User: The target is a GNAT family N-acetyltransferase from the Terrabacteria group: MAPTRIRRAINSDAGPLARVHVDTWRTAYAGVVPADYLAGLSYEARESRWNDIFAAGQPATSTFVAETDMGEIIGFASGGPERLGNPAYEGEIYAVYVLQEHQRLGVGRRVFDAVVQQLLRDGFASMMLWVLEDNRRARRFYESMGGEQVGQRTITIGGADLTELSYGWKDISGIA

The starting binder is a nanobody, numbered sequentially along its chain: EVQLVESGGGLVQAGGSLRLSCVASGISLANKYIAWYRQPPGNERDWVATIYRERIFYADSVKGRFTVSRDNAKNTLYLQMNSLEPEDTATYYCWDLAHQIWGQGTLVTVSS

The predicted pose of the binder on its target:
Amino acid sequence: MAPTRIRRAINSDAGPLARVHVDTWRTAYAGVVPADYLAGLSYEARESRWNDIFAAGQPATSTFVAETDMGEIIGFASGGPERLGNPAYEGEIYAVYVLQEHQRLGVGRRVFDAVVQQLLRDGFASMMLWVLEDNRRARRFYESMGGEQVGQRTITIGGADLTELSYGWKDISGIA
Amino acid sequence: EVQLVESGGGLVQAGGSLRLSCVASGISLANKYIAWYRQPPGNERDWVATIYRERIFYADSVKGRFTVSRDNAKNTLYLQMNSLEPEDTATYYCWDLAHQIWGQGTLVTVSS
Repeated sequence: MAPTRIRRAINSDAGPLARVHVDTWRTAYAGVVPADYLAGLSYEARESRWNDIFAAGQPATSTFVAETDMGEIIGFASGGPERLGNPAYEGEIYAVYVLQEHQRLGVGRRVFDAVVQQLLRDGFASMMLWVLEDNRRARRFYESMGGEQVGQRTITIGGADLTELSYGWKDISGIA
Repeated sequence: EVQLVESGGGLVQAGGSLRLSCVASGISLANKYIAWYRQPPGNERDWVATIYRERIFYADSVKGRFTVSRDNAKNTLYLQMNSLEPEDTATYYCWDLAHQIWGQGTLVTVSS
């Protein structure tokens, strides 16, 4: 593994986070999410949203970044309370993104594990996440981490109706 | 469409009490992560309190004075504010994590 450290995101990471977010969407969802929607993603708008997240300071939410020894942010994961009120799961992984050129080197696992550990520290015993059905790489990753498919929904992105699957973990204490 | 509507703001003397309401439509508040924020005049929004399922979190500046509660039958979140101080003067907003939406706000003015 390249010398990469996992740390909690800080306010000055908003720009790098926006870059990882947008760039990973464009690579991971090419051919899945409409191309004009992906082309219209804005680094500036995404950075503004990250600044808002940091300014809000919401309890029990977290973002962890993977940083190279040269200071480049190459991946992140976010998590916190389950957002929709699902009675079966207390916590949620909101995002796991790693720049394409840094994938399959264990970075995704490490940021995922950091968020899971933070969920445990915040008193969550269970978690779930959503993933596009057609994102087979991410689905295999979550299944390898012990996630069980527990639901699905239709979402609309860029005018296209897409299927998301949910994966659940009833006991997250043994994952990390 | 999901909407949050705050009410109950007004002018109150220091040391007084006020109860704010946040009524939700298009979303059930049960088990959801809903928060109160406030924006003092000329300042950024500050987090005040959060309810998530049976867990309630408070900013240090309001602990012991403010209480959050939820009435699922009325789909309403409440903020009971006691021992009000002039620095509590702000527009108060409720905010929904799932949809990341704000209400329109309700102004609280605490006079000395």

Nothing here is measured; structures and binding effects are all computed predictions.

If the binder took Thr50 to Glu and Leu97 to Gln, would binding suffer?

Expert: Yes, predicted binding suffers badly. The binder's Thr50 in CDR2 grazes target Pro59, while its Leu97 in CDR3 rests against target Pro81 and Arg83. More polar side chains may suit these spots poorly, but the candidate has no reliable pose to confirm that.

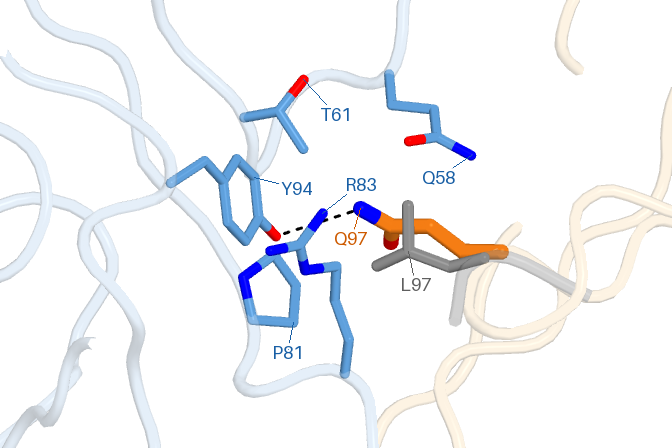
Leu97 to Gln is shown near target Pro81 and Arg83, with the old side chain gray, the new one orange and target residues blue. Here and below, any dashes link polar atoms that lie close in one sampled model; some don't hold up in repeat predictions, and the text doesn't count them.

User: Is the candidate with Ala98 to Lys and Gln100 to Tyr going to bind worse?

Expert: Yes, it is predicted to bind worse. In CDR3, Lys98 keeps alanine's contact with target Arg83 but brings positive charge near that residue and target Arg153, which probably repel it. Tyr100 lies against target Arg49 without glutamine's hydrogen bond.

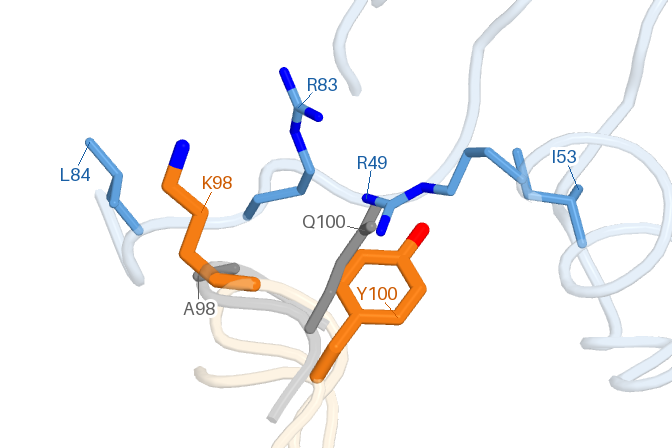
Ala98 to Lys and Gln100 to Tyr appear with target Arg49, Arg83 and Leu84.

User: Tell me whether Tyr52 to Asp with Arg53 to Glu improves affinity.

Expert: No, predicted affinity drops sharply. In CDR2, Tyr52 touches target Pro81 and Phe124, Arg53 forms a salt bridge with target Glu82, and both hydrogen-bond to the target's backbone. The new placement is uncertain, but two acids plausibly fit badly near target Glu82 and Glu90.

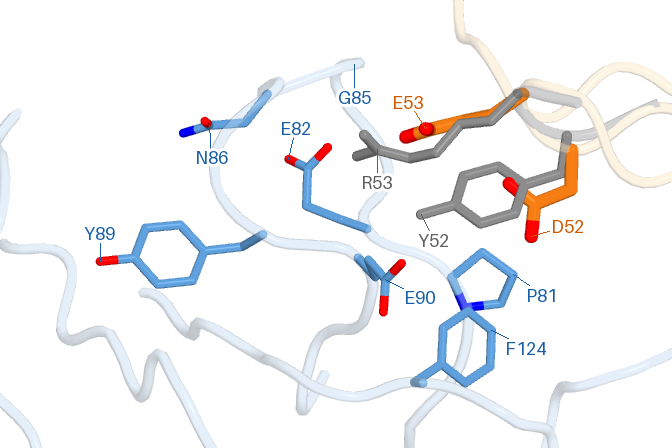
Tyr52 to Asp and Arg53 to Glu are overlaid on the parent's pose beside target Glu82 and Glu90.

User: Would binding suffer with Arg53 to Asn and Arg55 to Leu?

Expert: Yes, modelled binding suffers greatly. The binder's Arg55 hydrogen-bonds to the backbone of target Asp122 and Gly123. Removing both arginines takes positive charge away from an acidic patch, a likely cost, though the new contacts cannot be assigned.

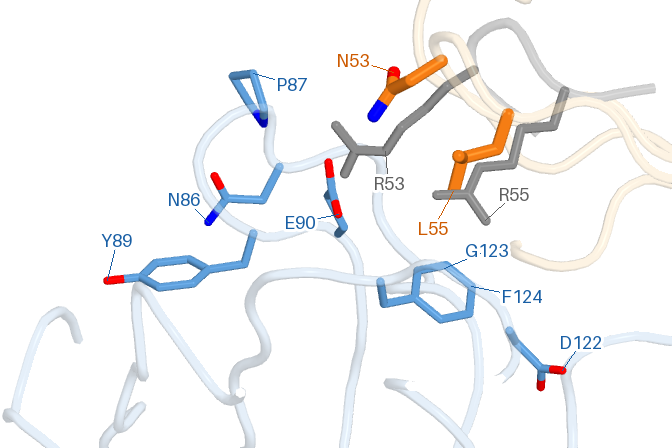
Arg53 to Asn and Arg55 to Leu appear with target Asn86, Glu90 and Asp122.

User: Is Thr50 to Leu with Arg55 to Leu going to bind worse?

Expert: Yes, worse in the prediction, and without a dependable pose. Leucine's side chain cannot donate hydrogen bonds as the binder's Arg55 can. That may matter, as may the added bulk near target Pro59.

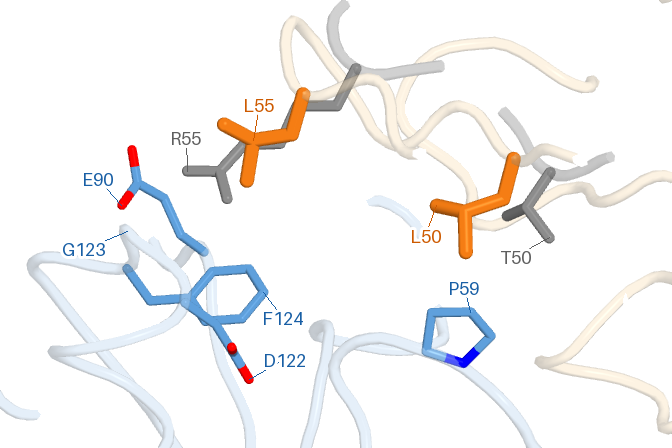
Thr50 to Leu and Arg55 to Leu appear with target Pro59, Asp122 and Phe124.

User: Does Leu97 to Thr with Ala98 to Tyr improve affinity?

Expert: No, computed affinity drops. Both original CDR3 residues lean on target Arg83. Threonine may cover too little surface, or tyrosine may crowd the site, but the candidate's position is too uncertain to tell.

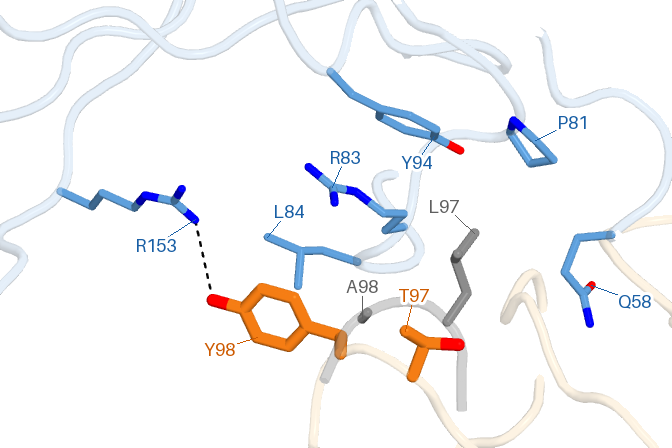
Leu97 to Thr and Ala98 to Tyr appear with target Pro81, Arg83 and Leu84.

User: If Arg55 to Tyr and Leu97 to Tyr were made, would binding suffer?

Expert: Yes, it is expected to suffer severely. No trustworthy pose emerges. Bulky rings may reproduce neither arginine's bonds to the target's backbone nor leucine's fit against target Pro81 and Arg83. The starting design remains the parent sequence.

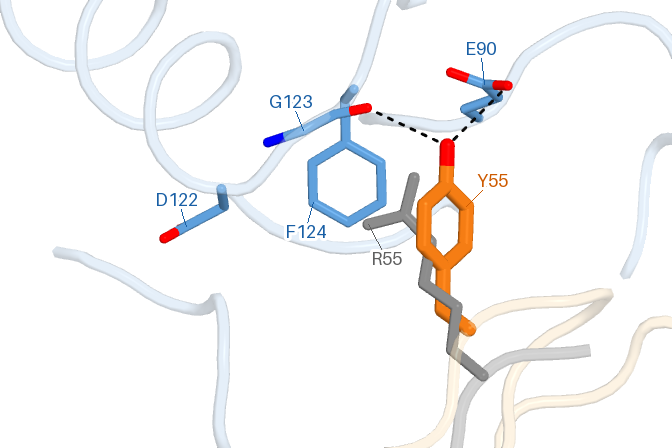
Arg55 to Tyr appears with target Glu90, Asp122, Gly123 and Phe124.

User: Is the candidate with Tyr33 to Phe and Tyr52 to His going to bind worse?

Expert: Yes, it is modelled as worse. Without the hydroxyl, Phe33 in CDR1 loses the hydrogen bond to target Pro59's backbone. The binder's His52 gives up contact with target Phe124 and the bond to target Glu90's backbone, while its Arg53 loses the salt bridge. Either replacement could be responsible.

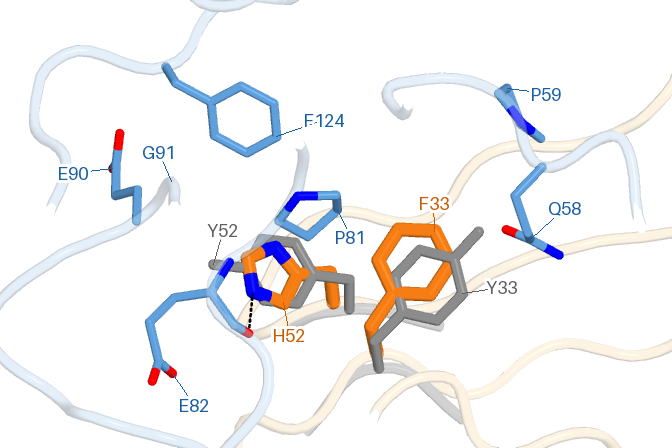
Tyr33 to Phe and Tyr52 to His appear with target Pro59, Pro81, Glu90 and Phe124.

User: Tell me whether Tyr33 to Leu with His99 to Tyr improves affinity.

Expert: Yes, predicted affinity improves, and this becomes the parent sequence. The binder's Leu33 trades target Pro59 for Gln58 and keeps Pro81, while its Thr50 gains a hydrogen bond to that glutamine. A smaller side chain may let the surfaces settle better, despite losses including the binder's Arg53 salt bridge. Position 99 in CDR3 has no stable contact before or after, but could still contribute.

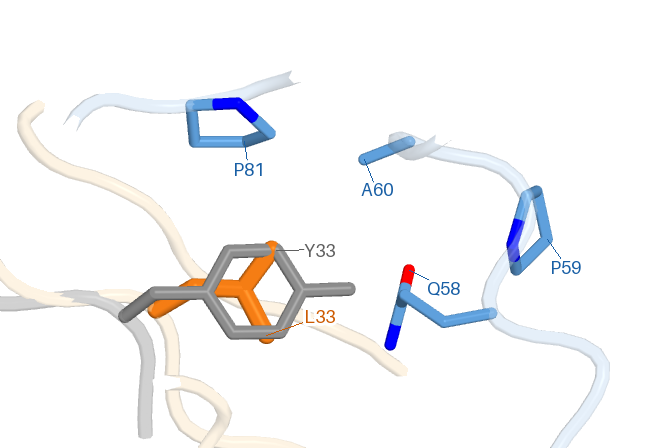
Tyr33 to Leu appears with target Gln58, Pro59 and Pro81.

User: Would binding suffer with Tyr52 to Asn and Leu97 to Phe?

Expert: Yes, predicted binding suffers heavily. The binder's Asn52 only brushes the target, losing tyrosine's backbone bonds, probably because it is too short. Its Phe97 meets target Gln58 instead of Thr61, Pro81 and Arg83.

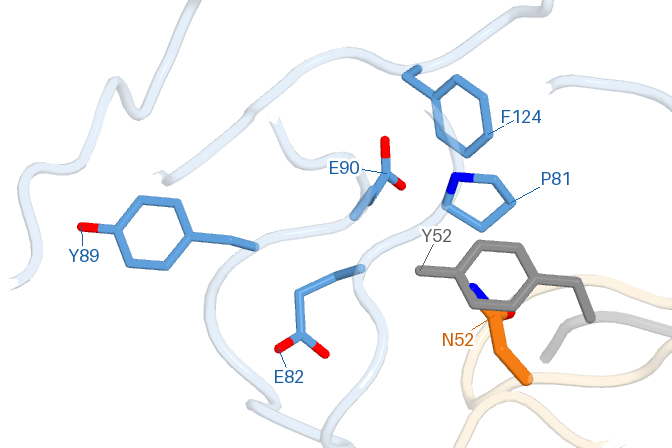
Tyr52 to Asn appears with target Pro81, Glu82 and Glu90.

User: Is Glu54 to Lys with Ile56 to Leu going to bind worse?

Expert: No, it is predicted to bind better, and both replacements join the parent sequence. Neither CDR2 position holds a target contact before or after, so direct contacts do not explain this. Elsewhere, the binder's Arg53 regains its salt bridge with target Glu82, and its Asn31 bonds to target Gly85's backbone. A more positive loop may suit the acidic patch.

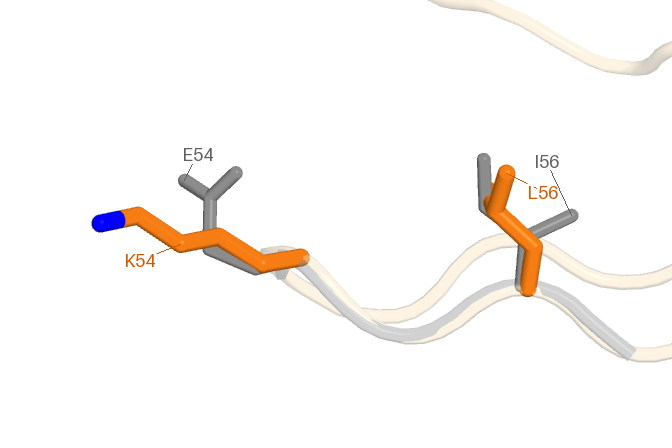
Glu54 to Lys and Ile56 to Leu appear with no target residue near enough to draw.

User: Does Leu33 to Tyr with Ile34 to Leu improve affinity?

Expert: No, expected affinity drops. The binder's Tyr33 recovers its bond to target Pro59's backbone, but its Thr50 no longer nestles against target Gln58. This fits a preference for leucine at 33, although the replacement at 34, which has no lasting target contact, could also be the cause.

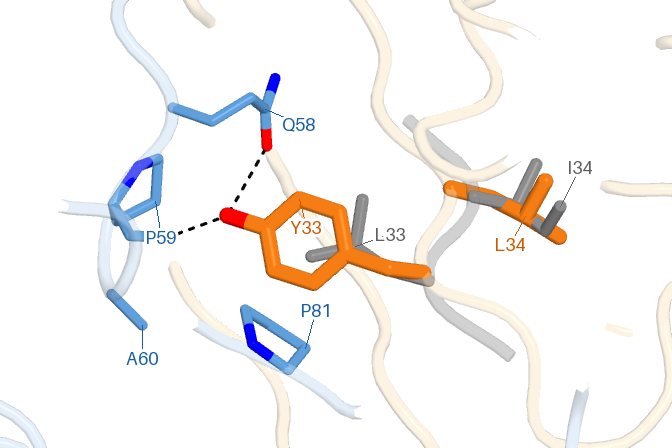
Leu33 to Tyr and Ile34 to Leu appear with target Gln58, Pro59 and Pro81.

User: If Lys32 to Arg and Trp95 to Asn were made, would binding suffer?

Expert: Yes, computed binding suffers greatly. In CDR1, Arg32 adds a bond to target Leu84's backbone but loses lysine's contact with target Gly85. In CDR3, Asn95 lacks tryptophan's light touch on target Gln58, and the binder's Leu33 also leaves that residue. The large ring may help support the binding surface.

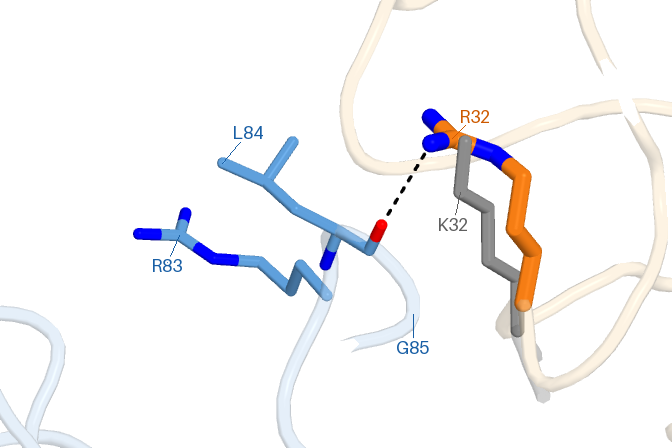
Lys32 to Arg appears with target Arg83, Leu84 and Gly85.

User: Is the candidate with Asn31 to Asp and Trp95 to Phe going to bind worse?

Expert: Yes, far worse by prediction. Asp31 in CDR1 loses the hydrogen bond to target Gly85's backbone, plausibly because it lacks asparagine's donor group. The binder's Phe95 skims target Gln58 as tryptophan does, but its Leu33 and Thr50 stop packing there.

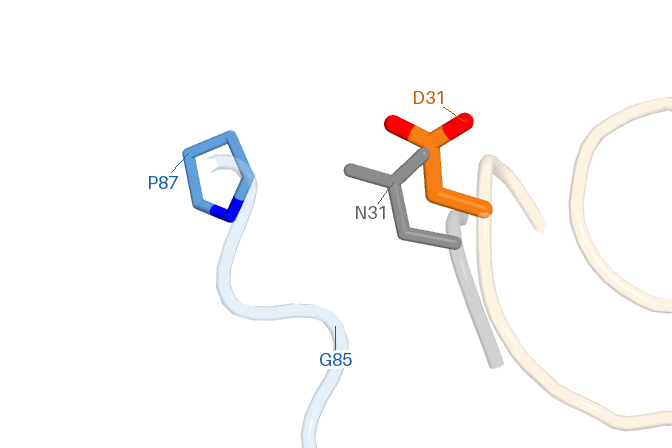
Asn31 to Asp appears with target Gly85 and Pro87.

User: Tell me whether Ala30 to Lys with Phe57 to Trp improves affinity.

Expert: Yes, modelled affinity improves, making this the parent sequence. In CDR2, Phe57 has no persistent contact at this stage, whereas Trp57 lies against target Pro59 and Ala60, a nonpolar surface that probably suits the broader ring. Lys30 in CDR1 only grazes target Gly85, as alanine does. The contacts point to tryptophan, though its effect is not isolated.

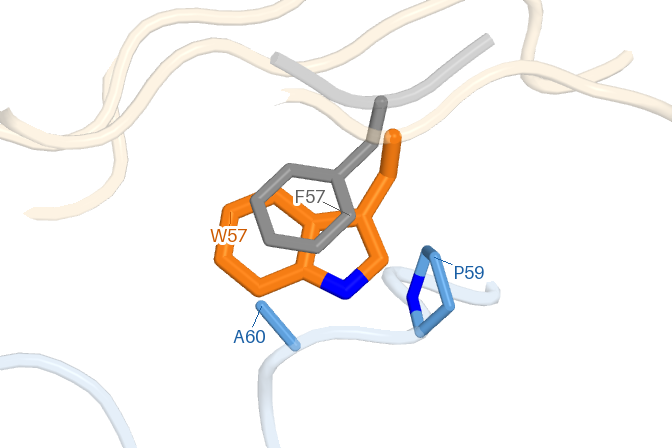
Phe57 to Trp appears with target Pro59 and Ala60.

User: Would binding suffer with Leu33 to Phe and Tyr52 to Arg?

Expert: Yes, predicted binding suffers badly. The binder's Phe33 keeps leucine's partners, and its Arg52 gains a salt bridge with target Glu82 but leaves target Phe124. Neighboring Arg53 loses its bonds to the backbone of target Asn86 and Tyr89, suggesting that the adjacent arginines interfere with each other.

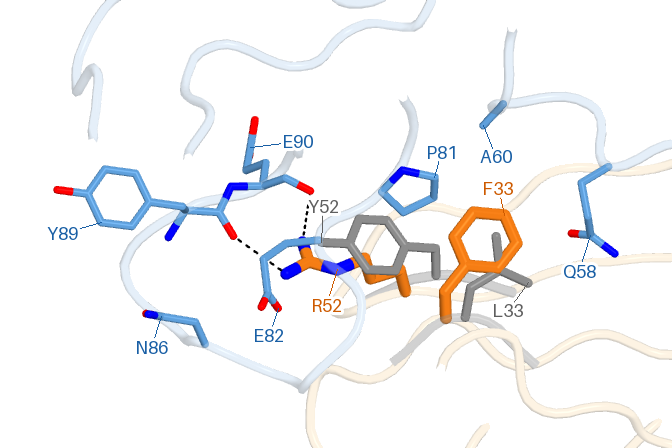
Leu33 to Phe and Tyr52 to Arg appear with target Gln58, Pro81, Glu82 and Tyr89.

User: Which design is best overall, and what does this target want?

Expert: The best carries Ala30 to Lys, Tyr33 to Leu, Glu54 to Lys, Ile56 to Leu, Phe57 to Trp and His99 to Tyr. It has a confidently modelled interface and is predicted to bind far better than the start: EVQLVESGGGLVQAGGSLRLSCVASGISLKNKLIAWYRQPPGNERDWVATIYRKRLWYADSVKGRFTVSRDNAKNTLYLQMNSLEPEDTATYYCWDLAYQIWGQGTLVTVSS

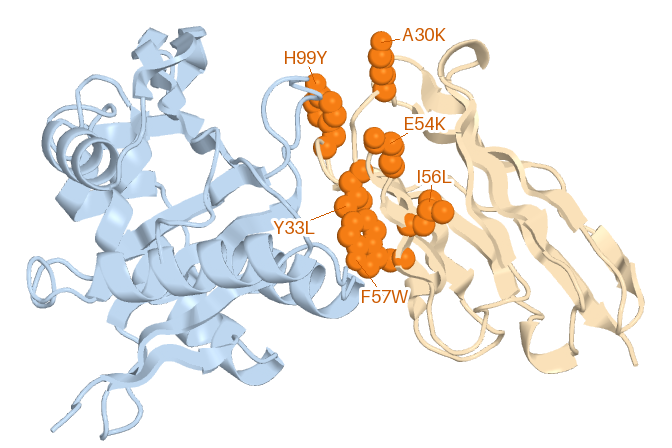
The final complex shows the target in pale blue and the binder in pale orange, with changed side chains as orange spheres.

The replacements all come in pairs, so preferences at single positions are inferences. The predictions favor an aromatic, positively charged CDR2. There, Tyr52 covers target Pro81 and Phe124, Arg53 and Arg55 pair with target Glu82 and Glu90 respectively, and all three hydrogen-bond to the target's backbone.

Around target Gln58, Pro59 and Ala60, they favor a binder with aliphatic Leu33, small polar Thr50 and large rings at Trp57 and Trp95, with framework Tyr37 and Trp47 meeting target Ala56 and Pro59. They also favor keeping the binder's Asn31 and Lys32 against target Gly85, and its nonpolar Leu97 and small Ala98 against target Arg83.

They disfavor binders with acids at 31, 50, 52 or 53, positive charge at 98, polar or aromatic replacements for Leu97, or the loss of Tyr52, Arg53, Arg55 or Trp95.